The binder covers a patch of short strands and loops on a PAAR domain-containing protein from the Telluria group. The surface is rich in lysines, which surround a phenylalanine, a proline, a valine and exposed backbone. Nothing here rests on measurement: structures and outcomes alike are computed.

Target: MDLTGDHMKDSKGRGVVRLGDKTSHGGKVISACSDFKVLNKAVVLQGDKVVCPKCKGTFPIQPKKGDRTHDGKLVAYDGDKAVCGAKLLSSIQ

Starting antibody Fv: VH: EVQLVESGGGLVQPGGSLRLSCAASGFSISDYYIHWVRQAPGKGLEWVGWIWAGDGDTDYADSVKGRFTISADTSKNTAYLQMNSLRAEDTAVYYCARLEHGSFYWGQGTLVTVSS VL: DIQMTQSPSSLSASVGDRVTITCRASQDIDYYLAWYQQKPGKAPKLLIYSASKLQSGVPSRFSGSGSGTDFTLTISSLQPEDFATYYCQQYYTTTLTFGQGTKVEIK

Structure prediction before any mutation:
């Protein structure tokens, strides 16, 4: 499912995080939901993975409690963090 | 080189207060979670709470909520644990820690003894 | 919160023995599990991360396995310096929880 509009941002205007988006630690998101896309890229949920060069490993994403869930997992938005502390940087303006 | 150094432990009476410090070097605390973990004598490790120093967000274990406050001064690259209404069960070595591969930079700890 | 149940709580073994310690999570934590060694008076030392990856400088006699809810730390040939307490710890969430510990005593 590839959605636009209301699914691109949360109620605070933060862009949704998608597969391949970068992090503030110089890493990137390397996993995402298989059945939920925004603008043809898979949407990232709680428990999805970042690879982090500064923290030397792969870490799960834990969004702050927020607007939306998909299959019971929180959707990640710009500024949400991986467990190592890296901020997710959404490519959605 | 990443280092974390705890200080400020000591002997305090029940109901008293104490502030611990976690001085960091080799990285900026503003970009990371800084965790506090404690270990009572002869017991296991217990997570106390964290701060993400860049935005001041915090979380706490239920056992310390309302009594402990974690804060940070990013200009000093230091996190703090303010402990109030101390109880005998708060007696422990307190560590601060930063995750890398699941946590690996612990100080030597600072002992807090809560006793009459 | 995710509970981590570790077993056994203690064991005695001889130098050269194969030692196995298990850790069970109360929910699926994928592979986000670390193993620590702690000696008296010292801070915990990371041995294994991502369930099975050996931390730099840790002897190859240590290994980890498992995913999901069931995890194992193995010491293939126990050495005198391995006398310590071992903890598992999940990092699937930022509310970091630890197993109760396993004390390994050398006979």
């Amino acid at each position: 499912m590839d959605l636009t509009g209301d699914h691109m941002k949360d109620s605070k205007g933060r862009g949704v995080v998608r597969l391949g988006d970068k992090t503030s630690h110089g890493g990137k998101v390397i996993s995402a939901c298989s059945d939920f896309k925004v603008l043809n890229k898979a949407v990232v949920l709680q428990g999805d993975k970042v690879v982090c060069p500064k923290c030397k490993g792969t870490f799960p994403i834990q969004p702050k409690k927020g607007d939306r869930t998909h299959d019971g997992k929180l959707v990640a938005y710009d500024g949400d963090k991986a467990v190592c502390g890296a901020k997710l940087l959404s490519s959605i303006q | 080189e990443v280092q974390l150094v705890e200080s400020g432990g000591g002997l305090v009476q029940p109901g008293g207060s104490l502030r611990l410090s976690c001085a960091a070097s080799g990285f900026s605390i503003s970009d990371y979670y800084i965790h506090w973990v404690r270990q009572a004598p002869g017991k296991g490790l217990e997570w106390v709470g964290w701060i993400w120093a860049g935005d001041g967000d915090t979380d706490y274990a239920d056992s310390v909520k309302g009594r402990f406050t974690i804060s940070a001064d990013t200009s000093k690259n230091t996190a703090y644990l303010q402990m109030n209404s101390l109880r005998a069960e708060d007696t422990a070595v307190y560590y601060c820690a930063r995750l890398e591969h699941g946590s690996f930079y612990w100080g030597q700890g600072t002992l807090v003894t809560v006793s009459s | 919160d995710i509970q981590m149940t570790q077993s056994p709580s203690s064991l005695s073994a001889s130098v050269g023995d194969r030692v196995t310690i298990t850790c069970r999570a109360s929910q699926d934590i994928d592979y986000y599990l670390a193993w620590y060694q702690q000696k008296p008076g010292k801070a915990p030392k990371l041995l294994i991360y991502s369930a099975s990856k050996l931390q730099s400088g840790v002897p190859s006699r240590f290994s980890g396995s498992g995913s999901g809810t069931d995890f194992t730390l193995t010491i293939s040939s126990l050495q005198p310096e391995d006398f310590a307490t071992y903890y598992c710890q999940q990092y699937y969430t930022t509310t970091l929880t630890f197993g109760q510990g396993t004390k390994v005593e050398i006979k």

Binder residues are marked HC (heavy chain) or LC (light chain), and unmarked residues belong to the target. Numbering runs sequentially along each chain. Every design is built on and compared with the incumbent, the best so far.

What's the verdict on serine in place of HC Asp55, threonine in place of HC Arg98 and histidine in place of LC Tyr92?

Prediction: Unfavourable, with far weaker binding. Originally, HC Asp55 forms a salt bridge with Lys81, HC Arg98 grazes Lys54 and LC Tyr92 rests on Gly47. The variant has no reliable pose, so blaming the lost charge pair is only a guess.

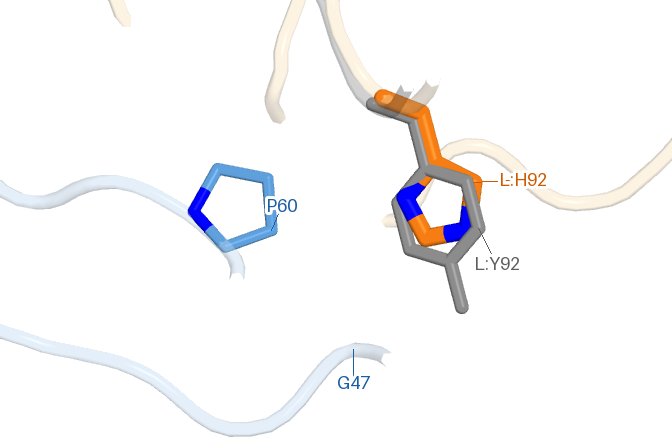
Histidine in place of LC Tyr92, overlaid on the earlier pose near Gly47 and Pro60, with the old side chain gray, the new orange and the target blue. Only one of the repeated predictions is pictured each time, with dashes for its possible hydrogen bonds; the description keeps to bonds found in a majority of the models.

Will the target be bound less tightly with glutamate in place of HC Asp31 and valine in place of HC Tyr32?

Prediction: No, more tightly. In CDR-H1, the longer acid keeps the backbone hydrogen bond to His25 and reaches Lys54 for a salt bridge. That may outweigh losing the tyrosine's packing on His25 and Cys55, and LC Asp30's bridge to Lys49. This becomes the incumbent.

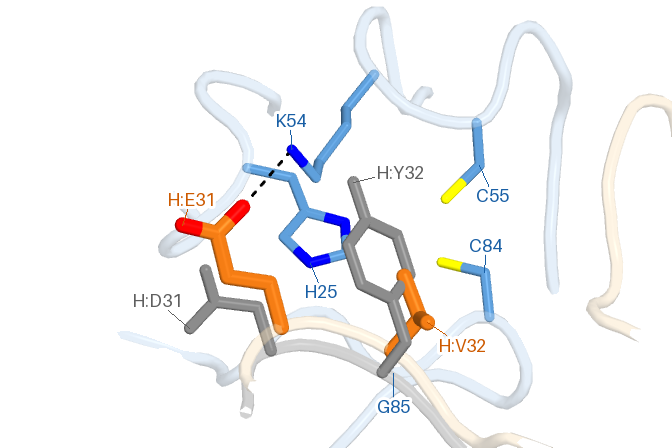
Glutamate at HC 31 and valine at HC 32, near His25, Lys54 and Cys55.

Would tyrosine in place of HC Glu100, phenylalanine in place of LC Tyr32 and leucine in place of LC Thr94 make the binder better?

Prediction: Probably, yes. HC Tyr100 keeps the packing on Cys55 and Lys56 without the salt bridge. LC Phe32 adds Lys49 to its contacts with Phe59 and Pro60, and LC Leu94 trades a backbone hydrogen bond to Gln62 for packing on it, while still covering Val83. LC Asp30 regains its bridge. Better nonpolar contact plausibly contributes, and all three substitutions carry forward.

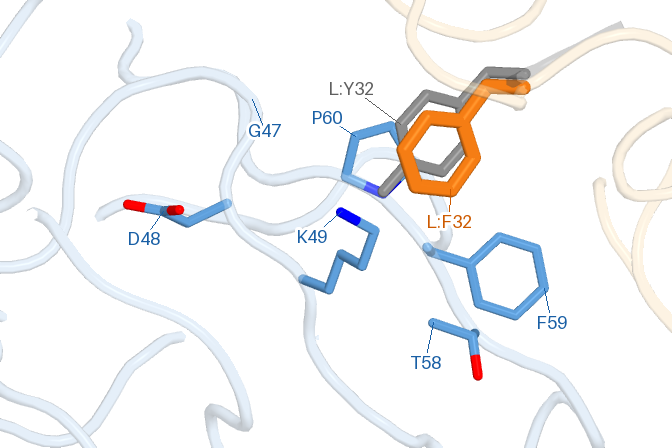
Phenylalanine at LC 32, near Lys49, Phe59 and Pro60.

Would methionine in place of HC Asp57, alanine in place of HC Gly102 and arginine in place of LC Tyr91 change how the target is bound?

Prediction: Yes, it is bound far more weakly. Methionine forfeits the salt bridge to Lys64, and arginine merely brushes Phe59, where the ring used to pack. Alanine, like glycine, makes only glancing contact. HC Asp55 also loses Lys81, so several losses may add up.

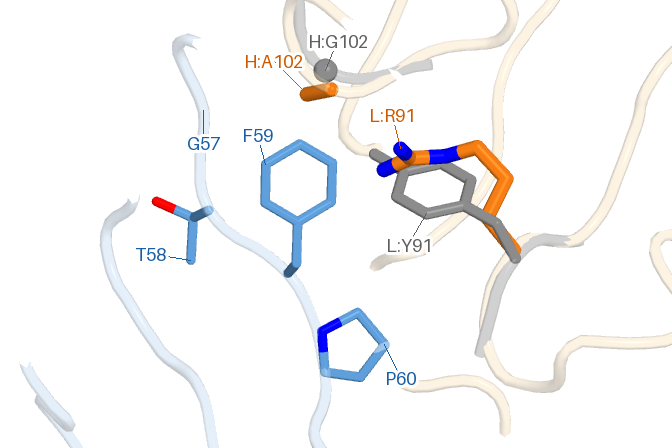
Arginine at LC 91 and alanine at HC 102, near Thr58, Phe59 and Pro60.

Consider glutamate in place of HC His101, glycine in place of HC Ser103, leucine in place of HC Phe104 and threonine in place of LC Lys53. Do they raise, lower or preserve binding?

Prediction: They raise it. HC Glu101 keeps histidine's backbone hydrogen bond to Cys55 and packing on Lys56, while the other positions make no lasting contact. The contacts do not explain the gain, though a more negative binder may suit this lysine-rich surface. This is the new incumbent.

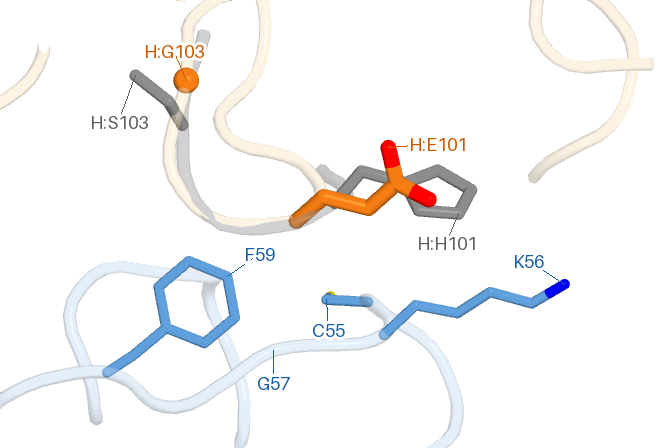
Glutamate at HC 101 and glycine at HC 103, with Cys55, Lys56 and Phe59.

Would one anticipate poorer binding with proline in place of HC Glu31, glutamate in place of HC Tyr100 and arginine in place of LC Tyr31?

Prediction: Yes, weaker binding is anticipated. Proline keeps the His25 hydrogen bond but cannot pair with Lys54, and arginine abandons the packing on Lys49, whose charge it shares. HC Glu100 recovers its bridge to Lys56, apparently without compensating.

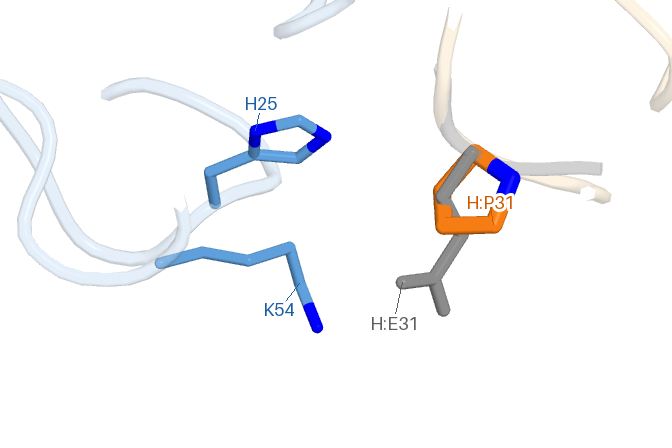
Proline at HC 31, near His25 and Lys54.

What's the verdict on threonine in place of HC Asp55 and asparagine in place of HC Glu101?

Prediction: Unfavourable, with much weaker binding. No dependable pose emerges once the acids facing Lys81 and Lys56 are gone. Serine at HC 55 accompanied the same result, which suggests, without proving, that this CDR-H2 position needs its charge.

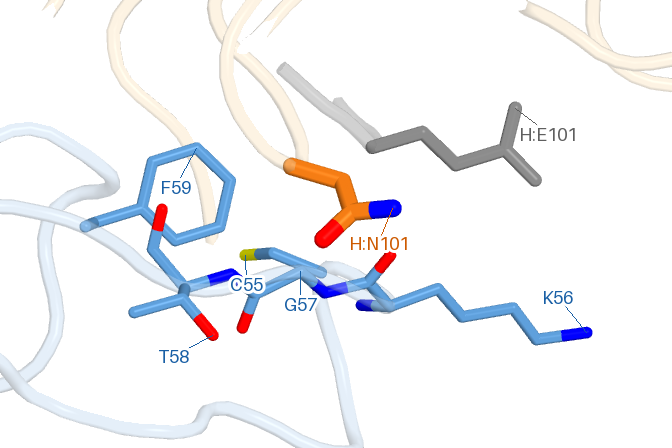
Asparagine at HC 101, overlaid on the earlier pose near Cys55 and Lys56.

Will the target be bound less tightly with leucine in place of HC Trp52, glutamine in place of LC Tyr31 and tryptophan in place of LC Tyr92?

Prediction: No, about equally tightly. Leucine still packs on Lys81 but loses Lys87 and the hydrogen bond to Gly85's backbone, and glutamine only skims Lys49. The larger ring at LC 92 covers Gln46 as well as Gly47, perhaps offsetting this. The incumbent stays.

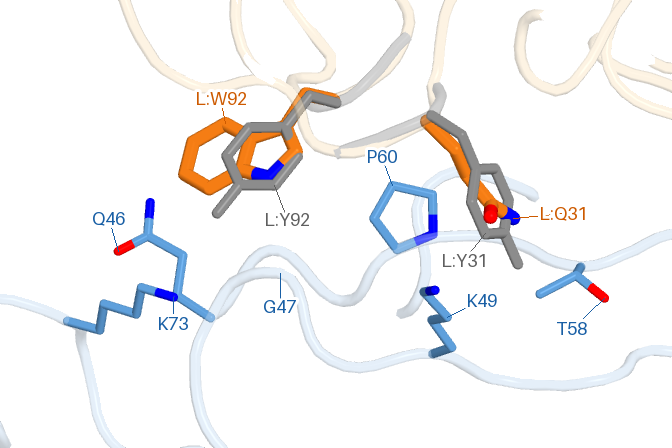
Tryptophan at LC 92 and glutamine at LC 31, near Gln46, Gly47 and Lys49.

Would aspartate in place of LC Tyr91 and asparagine in place of LC Leu94 make the binder better?

Prediction: Probably not; it looks far worse. These CDR-L3 substitutions remove the packing on Phe59 and leucine's contact with Gln62, though Val83 stays covered. Both charges at LC 91 have now appeared in much poorer designs, suggesting that Phe59 prefers a ring.

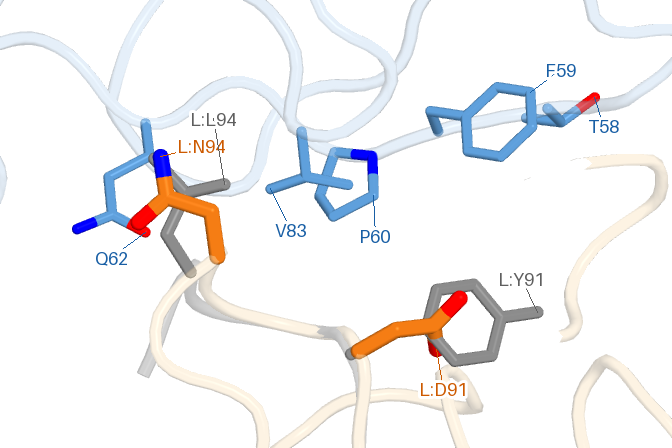
Aspartate at LC 91 and asparagine at LC 94, near Phe59, Gln62 and Val83.

Would tyrosine in place of HC Arg98, serine in place of HC Tyr100, aspartate in place of HC Gly102 and serine in place of LC Leu94 alter binding?

Prediction: Yes, it becomes far weaker. The small serines give up the packing on Cys55, Lys56, Gln62 and Val83, a likely cost. HC 98 and HC 102 go from glancing contact to nothing persistent.

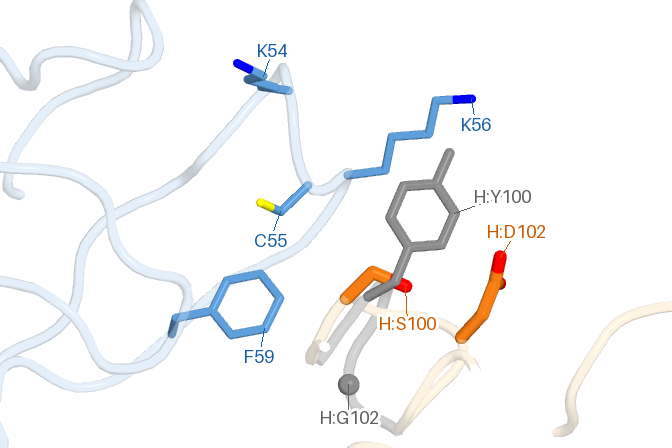
Serine at HC 100 and aspartate at HC 102, with Cys55, Lys56 and Phe59.

Consider aspartate in place of HC Glu31, leucine in place of HC Tyr33, glutamate in place of HC Asp57 and glutamine in place of HC Glu101. Do they raise, lower or preserve binding?

Prediction: They lower it. HC 31 and HC 101 keep their contacts, and HC Glu57 pairs with Lys81 as well as Lys64, while HC Asp55 switches to Lys87. The likeliest cost is leucine, which covers Gly85 but misses tyrosine's other partners, Lys81 and Val83.

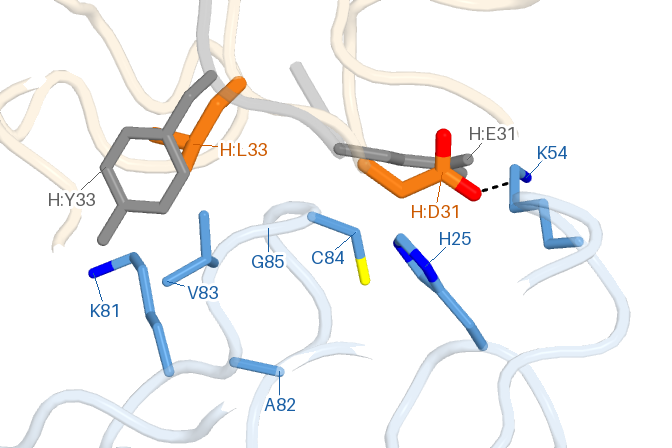
Aspartate at HC 31 and leucine at HC 33, with Lys54, Lys81, Val83 and Gly85.

Would one anticipate poorer binding with asparagine in place of HC Glu31, arginine in place of HC Tyr33 and valine in place of LC Tyr31?

Prediction: Yes, weaker binding is anticipated. Asparagine drops the Lys54 bridge, and valine scarcely reaches Lys49. Arginine hydrogen-bonds to the backbone from Ala82 to Cys84, but replaces ring packing with a positive charge beside Lys81, which probably repels it.

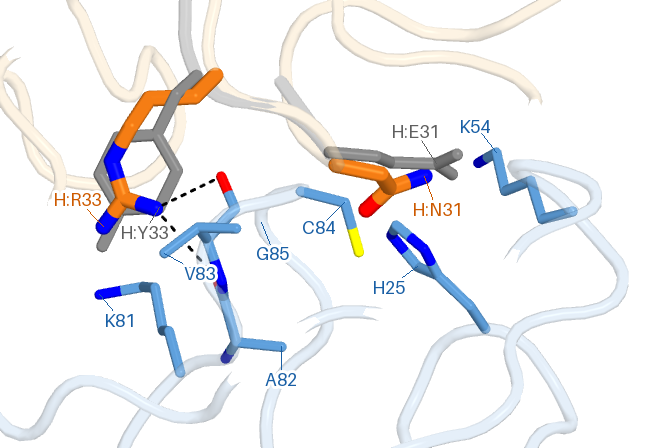
Asparagine at HC 31 and arginine at HC 33, with Lys54, Lys81 and Val83.

What's the verdict on tryptophan in place of HC Glu31 and histidine in place of LC Phe32?

Prediction: Unfavourable, with weaker binding. Tryptophan packs on Lys54 but cannot form the salt bridge. Histidine keeps phenylalanine's partners, although its more polar ring may suit Phe59 and Pro60 less well.

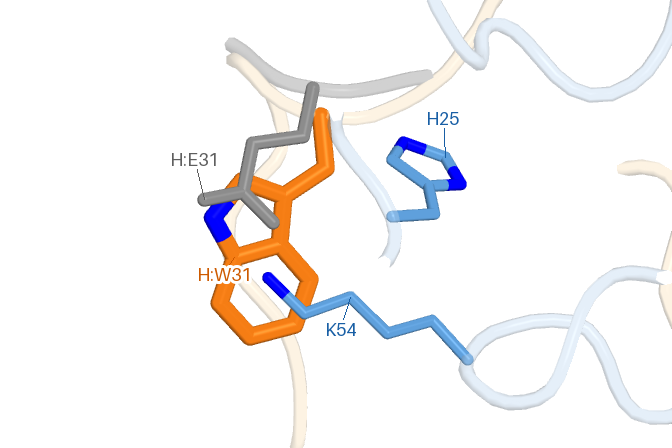
Tryptophan at HC 31, near His25 and Lys54.

Will the target be bound less tightly with aspartate in place of HC Glu101, leucine in place of HC Gly102, tryptophan in place of LC Tyr31 and valine in place of LC Tyr92?

Prediction: Yes, far less tightly. Aspartate loses the packing on Lys56, and valine that on Gly47. Tryptophan keeps Lys49 and adds Thr58, while leucine gains contacts with Lys56 and Gly57. Yet HC Asp55 loses Lys81 and HC Trp52 its Gly85 hydrogen bond, hinting that added bulk shifts the binder.

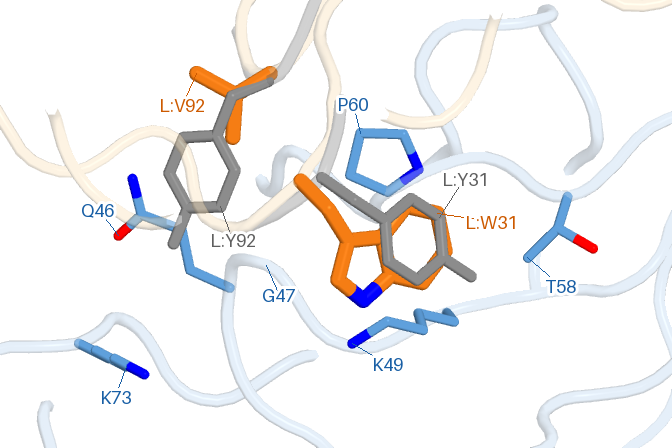
Valine at LC 92 and tryptophan at LC 31, near Gly47, Lys49 and Thr58.

Would tyrosine in place of HC Trp52 and threonine in place of LC Leu94 make the binder better?

Prediction: Probably not; it looks unchanged. Tyrosine retains the Lys81 packing and Gly85 hydrogen bond, and threonine still covers Val83. Packing on Lys87 and Gln62 from these positions thus seems dispensable. The incumbent stays.

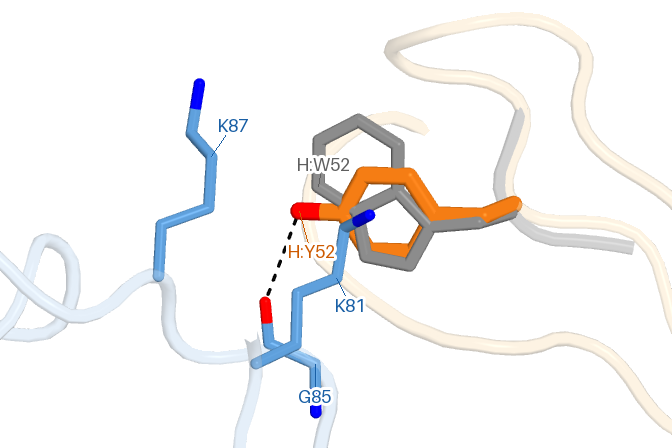
Tyrosine at HC 52, near Lys81, Gly85 and Lys87.

Would aspartate in place of HC Trp52, glutamate in place of HC Asp55, isoleucine in place of LC Tyr31 and asparagine in place of LC Thr95 alter binding?

Prediction: No, it is essentially the same. Both acids pair with Lys81, and HC Glu55 also reaches Lys64, perhaps making up for tryptophan's lost contacts. Isoleucine lets go of Lys49, and LC 95 has no stable contact either way. The incumbent stays.

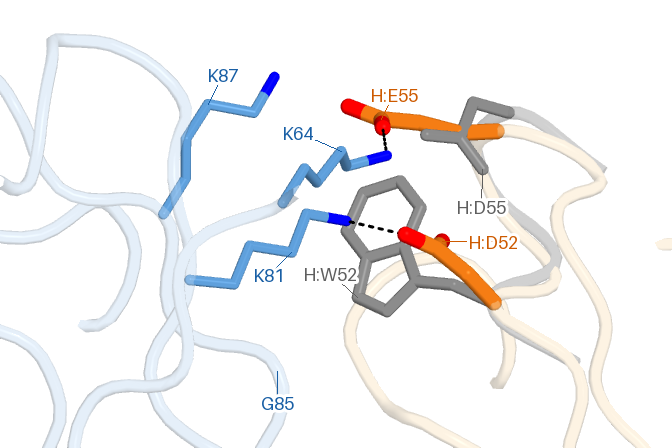
Aspartate at HC 52 and glutamate at HC 55, near Lys64 and Lys81.

The best design overall is the fifth, with a confidently modelled interface and far better predicted binding than the start. It carries HC Glu31, HC Val32, HC Tyr100, HC Glu101, HC Gly103, HC Leu104, LC Phe32, LC Thr53 and LC Leu94.

Final Fv: VH: EVQLVESGGGLVQPGGSLRLSCAASGFSISEVYIHWVRQAPGKGLEWVGWIWAGDGDTDYADSVKGRFTISADTSKNTAYLQMNSLRAEDTAVYYCARLYEGGLYWGQGTLVTVSS VL: DIQMTQSPSSLSASVGDRVTITCRASQDIDYFLAWYQQKPGKAPKLLIYSASTLQSGVPSRFSGSGSGTDFTLTISSLQPEDFATYYCQQYYTLTLTFGQGTKVEIK

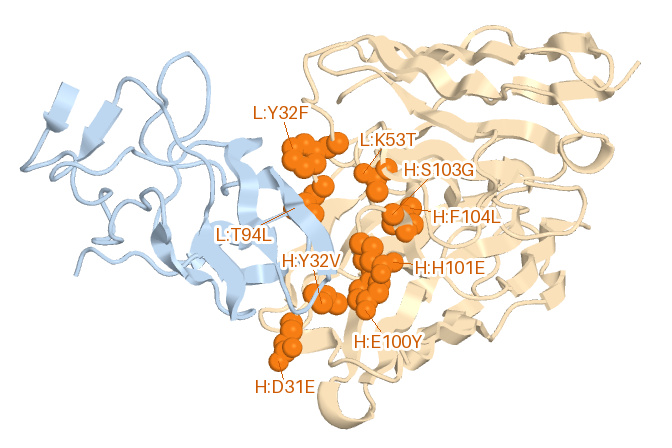
The final complex, with the target pale blue, the binder pale orange and changed side chains as orange spheres.

Because substitutions come in groups, individual preferences remain inferences. The predictions favour acids facing the target's lysines: HC 31 at Lys54, HC 55 at Lys81, HC 57 at Lys64 and LC 30 at Lys49. They favour aromatic rings at HC 33 against Lys81 and Val83, HC 100 against Cys55 and Lys56, LC 32 and LC 91 against Phe59, and LC 92 against Gly47. Glutamate suits HC 101 beside Lys56, and leucine or threonine suits LC 94 over Val83, while HC 52 and LC 31 look more tolerant. The predictions argue against neutralising HC 31 or HC 55, charging LC 91, enlarging HC Gly102 or placing arginine beside the target's lysines.